Engineer: The surface this nanobody covers is a mostly helical patch of a DUF6673 family protein from Clostridium botulinum, with hydrophobic and charged side chains and an adjoining loop.

The target sequence is: MLINNVEIEDLDLLDADVAERYQGALEKMEKAEKIETTNLSEIIRHECGKVFDFLNEVFGEGTDKKIFGNKTNYGECENAFKQLIDYANKEVKNITKKFK

The starting binder is: QVKLQESGGGLVQPGGSLRLSCASSVPAWDLKRMGWYRQAPGKQRELVAGISRYGLPKYADSVKGRFTISRDDAKNTVFLQMNSLTTEDTAVYYCNALDSGINSETDYWGQGTQVTVSS

Co-folded model of the target and the binder:
Amino acid sequence: MLINNVEIEDLDLLDADVAERYQGALEKMEKAEKIETTNLSEIIRHECGKVFDFLNEVFGEGTDKKIFGNKTNYGECENAFKQLIDYANKEVKNITKKFK
Amino acid sequence: QVKLQESGGGLVQPGGSLRLSCASSVPAWDLKRMGWYRQAPGKQRELVAGISRYGLPKYADSVKGRFTISRDDAKNTVFLQMNSLTTEDTAVYYCNALDSGINSETDYWGQGTQVTVSS
Repeated sequence: MLINNVEIEDLDLLDADVAERYQGALEKMEKAEKIETTNLSEIIRHECGKVFDFLNEVFGEGTDKKIFGNKTNYGECENAFKQLIDYANKEVKNITKKFK
Repeated sequence: QVKLQESGGGLVQPGGSLRLSCASSVPAWDLKRMGWYRQAPGKQRELVAGISRYGLPKYADSVKGRFTISRDDAKNTVFLQMNSLTTEDTAVYYCNALDSGINSETDYWGQGTQVTVSS
């Protein structure tokens, strides 16, 4: 699959262990606390760090560097994460239709 | 300010279906979660269903298997498909959105839409 024009392995959500890992990573992202600061650099690093941790948990260590290199850019991180979530949600919807 | 516009409420027979819509004045991706609460006369407002911007749904036990929440980010809209309705589902349904700012979280509420399940 393509994320910010970087090719990464497809997410096999038909595999129960992959689906569980994906769901667990999403739950961590949803429960993540906000950083209490007004420093823009700290906010960007904190928010991007959540995306990095998510990608590395789901796809394996180093996935963040594969996609973003050494950059910590809020817009690139949000776009990448949204593209992944949109892809995965379409796959989940297709899978759940099969079990109706 | 986030404005929420509900639609789709009305009168329906037991066993029937309704689809509620809630359109957001801001991109739905910018909202941490959106969802639906309901309040029957003399009762407290209760969660019905929520969906995070990540697509994770959450349901009250009383509606699991009958109601489905979904989102359409292109329209900045969340939907609540309500099937197999019973008189116990009669309430005012409120759209809710959680806007997650840098150092704050703010709940926004719609005006509510009446759902009446009656013979």

How do they meet?

Analyst: All the structures and binding changes here come from computation, with nothing measured. Numbering is sequential along each chain, without an antibody scheme. The binder's CDR1 and CDR2 loops lie against the target's helices around L26, E78 and F81, while CDR3 reaches target K34 and I43.

Engineer: Binder W29 in CDR1 hydrogen-bonds to target E78 and rests against F81, K82 and I85. In CDR2, R53 forms a salt bridge with that glutamate, and G55 has no stable partner. What does W29E+R53K+G55H do to affinity?

Analyst: It lowers predicted affinity sharply, and no reliable binding arrangement emerges. Putting a negative charge where tryptophan covered hydrophobic residues is a plausible cause, but the three mutations cannot be separated. The start remains the working design.

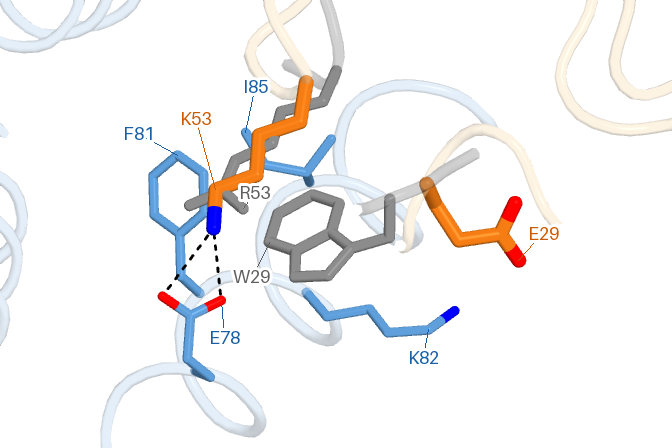
W29E and R53K near target E78, F81, K82 and I85, with old side chains gray, new ones orange and target residues blue. Only one of the repeated predictions is pictured each time, with dashes for its possible hydrogen bonds; the description keeps to bonds found in a majority of the models.

Engineer: Say what G55Y alone, at that unengaged glycine, does to the interaction.

Analyst: It tightens the modelled interaction and joins the working design. The tyrosine lies against target I85 and N89, probably covering helix surface that glycine cannot reach.

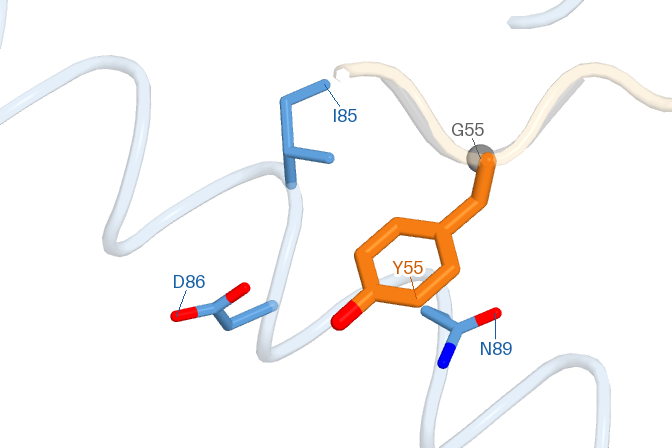
G55Y with target I85, D86 and N89.

Engineer: Next door, binder L56 contacts target L26 and E30. Should L56G be considered a gain-of-binding mutant?

Analyst: No, it is predicted to lose a great deal of binding, so leucine stays. The binder can no longer be placed with confidence. Glycine likely removes hydrophobic contact and makes CDR2 more flexible.

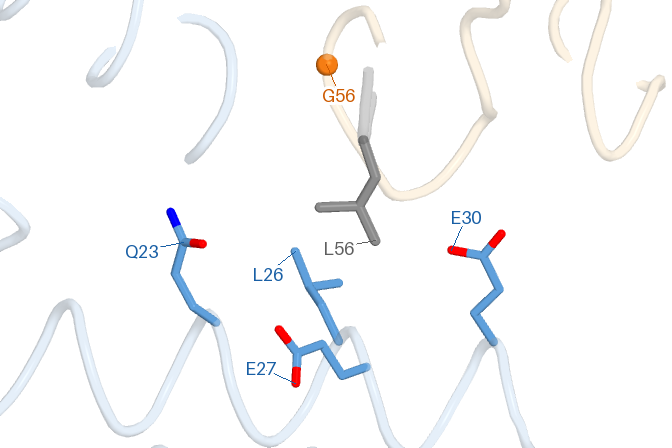
L56G with target Q23, L26, E27 and E30.

Engineer: In CDR3, N103 starts out hydrogen-bonded to the backbone of target T37, but has no consistent contact in the working design. What does N103Y do to affinity?

Analyst: It raises computed affinity, and is kept. The ring settles against target T38 and I43, while binder Y54 gains contact with target I85. A broad aromatic face seems to suit this partly nonpolar spot.

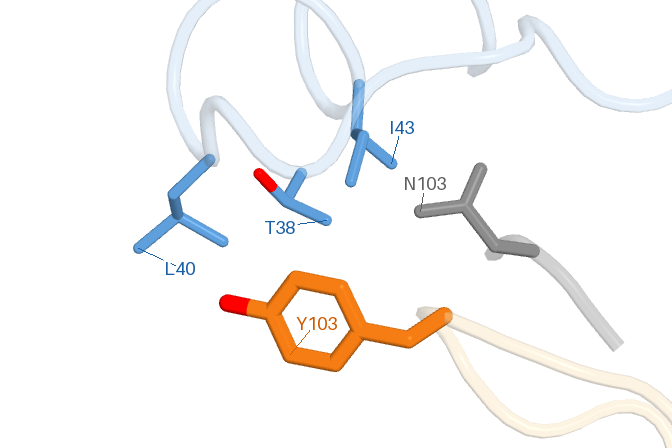
N103Y near target T38, L40 and I43, with the old binder laid onto the new pose.

Engineer: Binder G101, also in CDR3, makes a backbone hydrogen bond to target K34. Say what G101T does to the interaction.

Analyst: It loosens the predicted interaction, so the working design is unchanged. The backbone bond survives, but binder Y54, Y103 and E105 lose their respective contacts with target I85, I43 and K34. In this sequence, a branched side chain may shift how the loop sits.

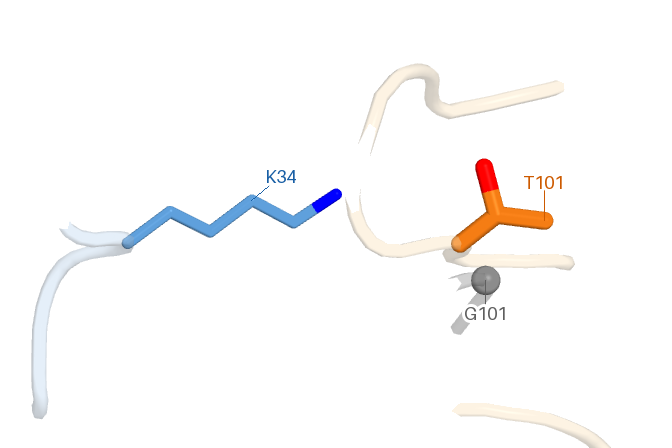
G101T with target K34.

Engineer: A28 in CDR1 makes no lasting contact with the target. Should A28L count as a gain-of-binding mutant?

Analyst: No, predicted binding is about the same, and alanine stays. Leucine finds no partner either, so its extra hydrophobic surface presumably goes unused.

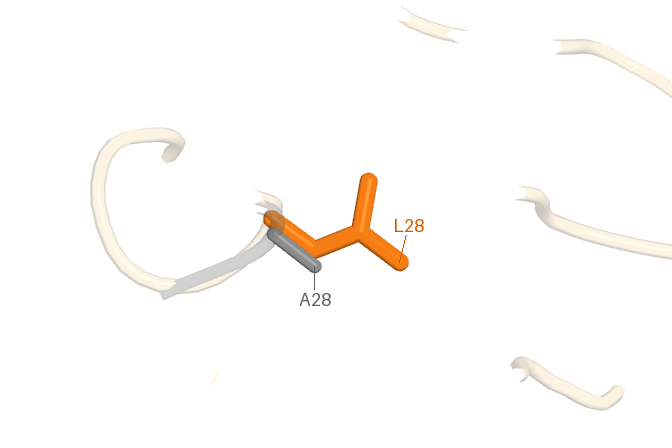
A28L, with no target residue close enough to draw.

Engineer: What does R53I, at the binder arginine paired with target E78, do to affinity?

Analyst: It lowers expected affinity steeply and is dropped. No dependable pose remains. Isoleucine is short and uncharged, so losing the salt bridge is the likely reason.

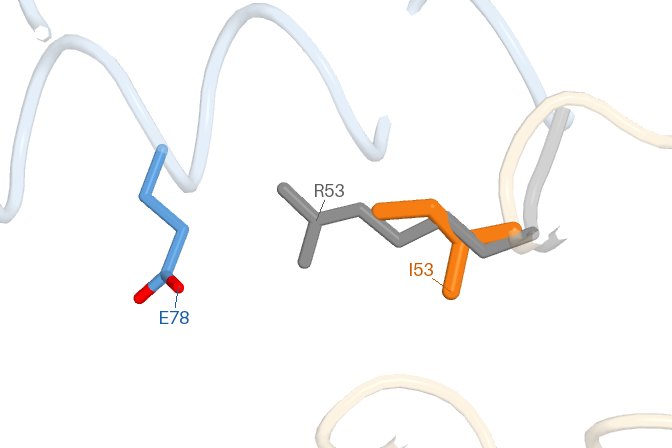
R53I with target E78.

Engineer: Binder Y103 rests on target T38 and I43. Say what Y103D does to the interaction.

Analyst: It loosens the modelled interaction, and tyrosine stays. Aspartate only grazes target T38, and binder Y54 and E105 come away from target I85 and K34. A small, charged group is probably a poor cover for isoleucine.

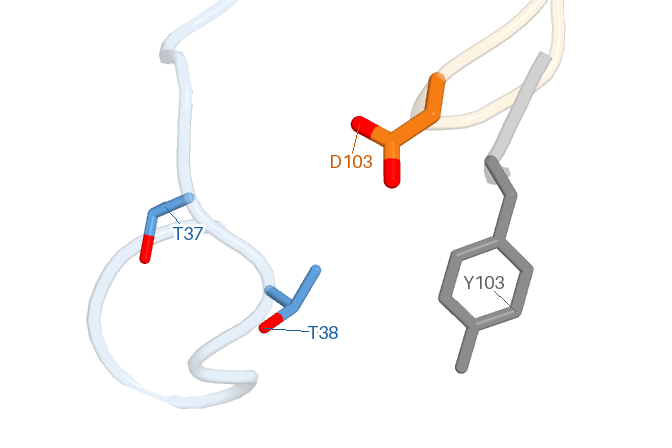
Y103D near target T37 and T38, with the old binder laid onto the new pose.

Engineer: Y103R exchanges the same ring for a long, positive side chain. Should it be considered a gain-of-binding mutant?

Analyst: No, it loses binding in the prediction and is set aside. Arginine hydrogen-bonds to the backbone of target I35 and T37, and binder I102 adds a backbone bond to target K34. However, the ring's packing is gone, as is binder Y54's contact with target I85. The new bonds, which compete with water, apparently do not compensate.

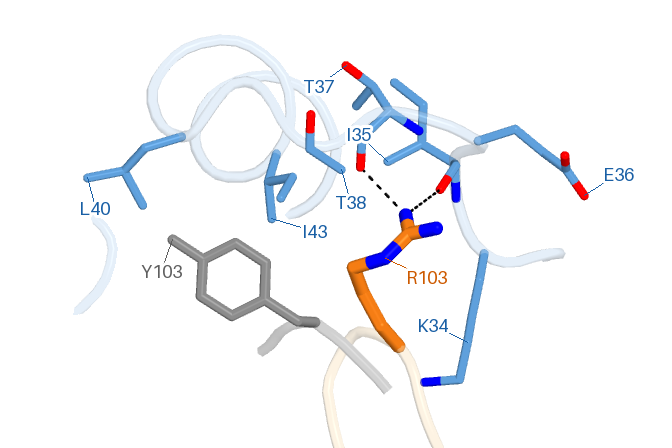
Y103R with target K34, I35, T37, T38 and I43.

Engineer: Return to binder R53 and its salt bridge to target E78. What does R53F do to affinity?

Analyst: It lowers predicted affinity greatly, so arginine remains. The complex has no convincing arrangement. Since phenylalanine and isoleucine both fare badly, hydrophobic bulk seems no substitute for arginine's charge and reach.

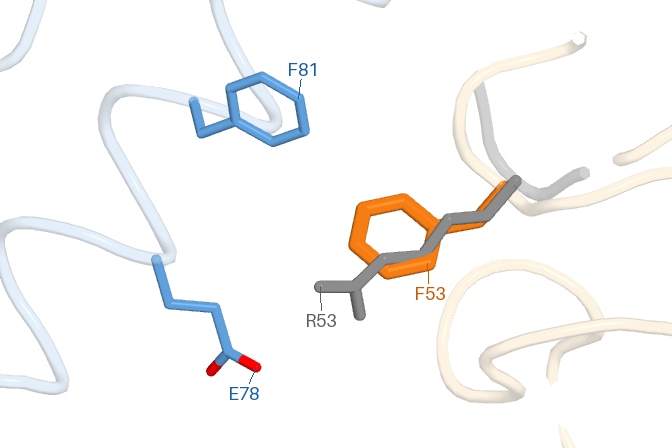
R53F with target E78 and F81.

Engineer: R53I+Y103T+S104R changes that arginine, the tyrosine on target T38 and I43, and a CDR3 serine that brushes target K34. Say what it does to the interaction.

Analyst: It loosens the computed interaction drastically, and none of it carries forward. The pose is too uncertain to read contacts from. R53I does similar damage alone and could account for this, leaving the effects of the other two unknown.

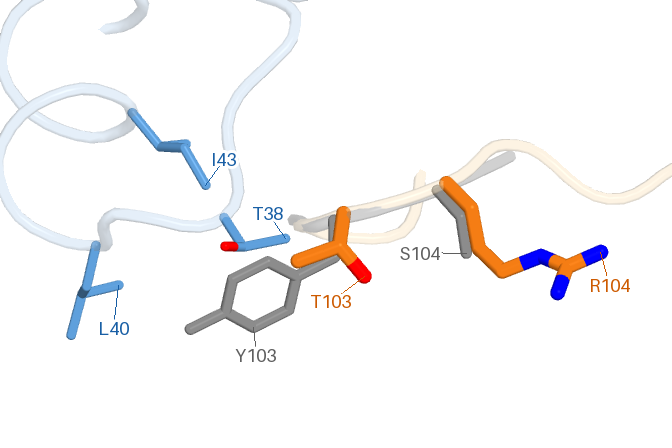
Y103T and S104R near target T38, L40 and I43, with the mutant laid onto the earlier design's pose.

Engineer: D99 in CDR3 has no regular partner on the target. Is D99L a gain-of-binding mutant?

Analyst: Yes, it is predicted to gain binding, and it enters the working design. Leucine makes no stable target contact either, while binder I102 loses target I43 and binder Y103 loses target T38. The contacts do not explain the gain, though an effect on loop shape or charge is possible.

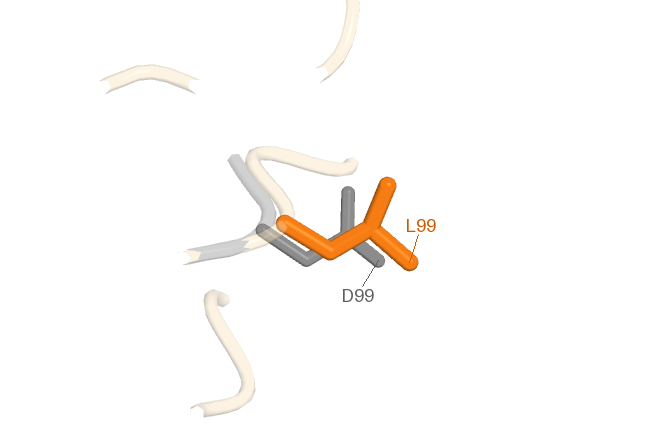
D99L, with no target residue near enough to show.

Engineer: Binder S104 only skims target K34. What does S104T do to affinity?

Analyst: Nothing meaningful; predicted affinity holds steady, and serine stays. Threonine touches the lysine just as lightly, so its added methyl group appears to contribute little.

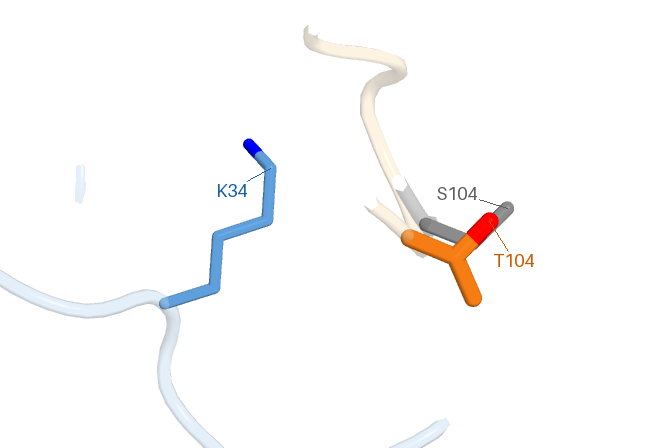
S104T with target K34.

Engineer: Binder A28 still has no firm contact. Say what A28L does to the interaction in the current working design.

Analyst: Nothing notable; the modelled interaction holds, and the mutation is left out. Leucine again finds no partner. Binder Y103 regains target T38 while binder L56 loses target E27, shifts that seem to matter little overall.

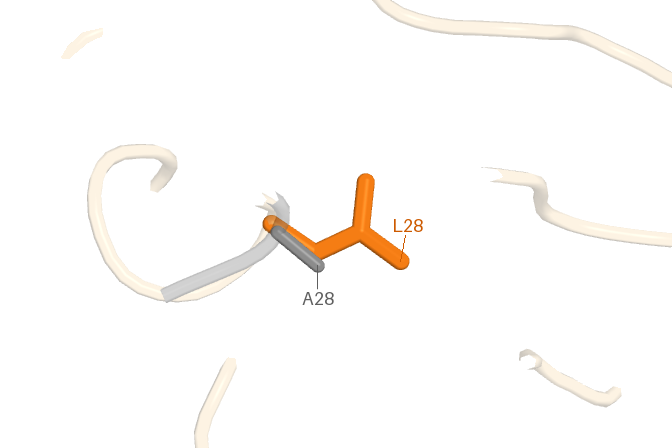
A28L, with no target residue within drawing distance.

Engineer: Binder Y103 now leans on target I43. Should Y103N, restoring the starting residue, be considered a gain-of-binding mutant?

Analyst: No, the predicted loss is large, and tyrosine is retained. Asparagine makes only glancing contact with target I35, T37 and T38. Binder I102 trades target Y74 for I43, and binder Y54 loses target I85. This supports the idea that the ring helps seat CDR3.

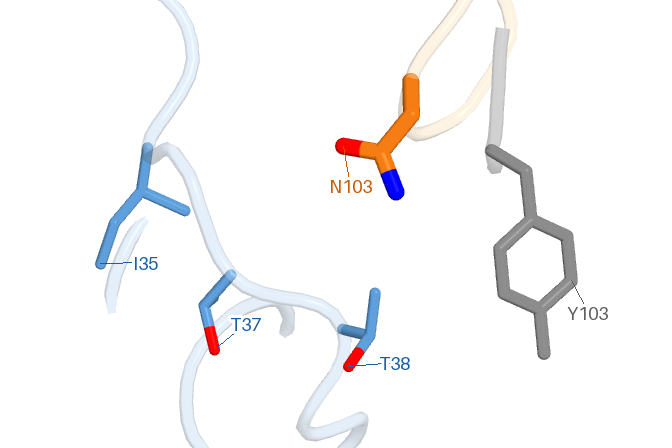
Y103N near target I35, T37 and T38, with the old binder laid onto the new pose.

Engineer: P57 in CDR2 has no steady partner. In CDR3, S100 lightly touches target K34, and G101 bonds to it through the backbone. What does P57I+S100T+G101T do to affinity?

Analyst: It raises predicted affinity, and all three join the working design. Binder T100 hydrogen-bonds to target K34, binder T101 keeps the backbone bond, and binder I57 remains unengaged. Binder K32 now packs against target E30 and bonds to its backbone, and binder I102 regains target I43.

These added contacts may explain the gain, but no single mutation can take the credit. G101T alone is unfavorable in an earlier working design, so its cost is either outweighed here or dependent on its neighbors.

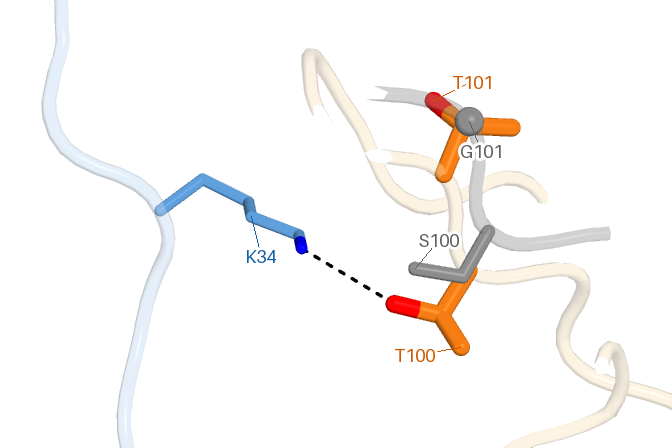
S100T and G101T with target K34.

Engineer: Binder S104 still sits at the fringe of target K34. Say what S104E does to the interaction.

Analyst: Nothing notable; the computed interaction holds, so serine stays. Despite its opposite charge, glutamate hardly meets the lysine, perhaps because it remains surrounded by water.

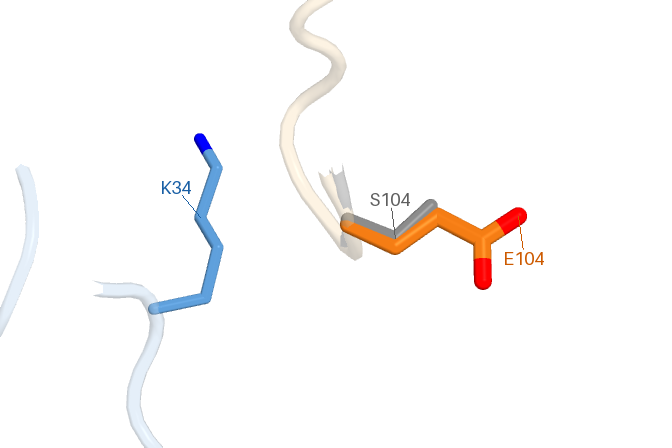
S104E with target K34.

Engineer: Should S104Y, at the same lightly touching serine, be considered a gain-of-binding mutant?

Analyst: No, the predicted effect is neutral, and it is not adopted. Tyrosine also just grazes target K34. With threonine and glutamate behaving alike, the position appears peripheral.

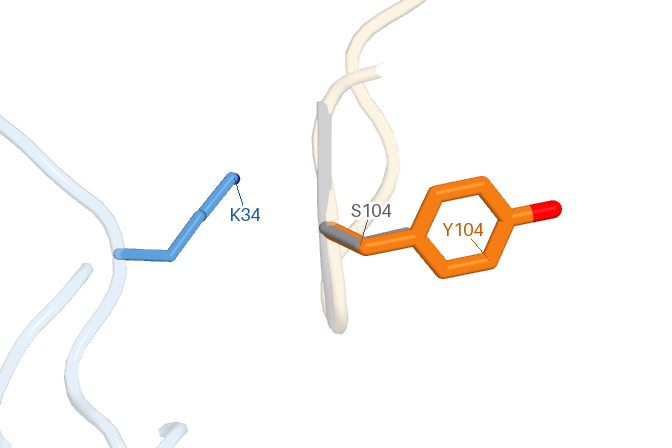
S104Y with target K34.

Engineer: Which design comes out best overall?

Analyst: The one carrying G55Y+P57I+D99L+S100T+G101T+N103Y. It is predicted to bind far better than the start, with a confidently modelled interface.

Its sequence is: QVKLQESGGGLVQPGGSLRLSCASSVPAWDLKRMGWYRQAPGKQRELVAGISRYYLIKYADSVKGRFTISRDDAKNTVFLQMNSLTTEDTAVYYCNALLTTIYSETDYWGQGTQVTVSS

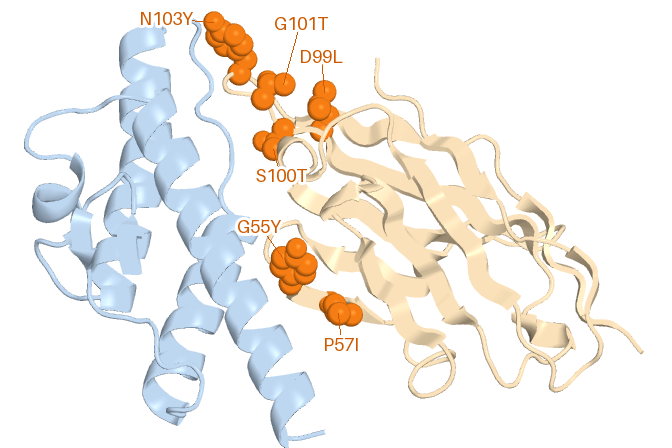
The whole final complex, with the target pale blue, the binder pale orange and side chains that differ from the start as orange spheres.

Engineer: What does this target want from a binder?

Analyst: The predictions favor aromatic and hydrophobic cover on its helices. Binder W29 lies on target F81, K82 and I85, and binder Y54 spans target L26, M29, E30, F81 and I85, though no mutant isolates either. Single mutations support tyrosine at binder position 55, against target I85 and N89, and leucine at 56, against target L26 and E30. They also favor arginine at binder position 53, plausibly for pairing with target E78, although that salt bridge is not among the final design's contacts.

In CDR3, the predictions favor tyrosine at 103, which ends up on target L40 and I43, beside binder I102 on target I43 and Y74. Target K34 takes hydrogen bonds from binder T100 and the backbone of T101, threonines supported only as a set with P57I. Leucine is preferred to aspartate at binder position 99, for unclear reasons.

They argue against hydrophobic replacements for binder R53, glycine at 56, charged or small polar residues at 103, and G101T by itself. The substitutions at binder positions 28 and 104, where side chains scarcely reach the target, bring no predicted benefit.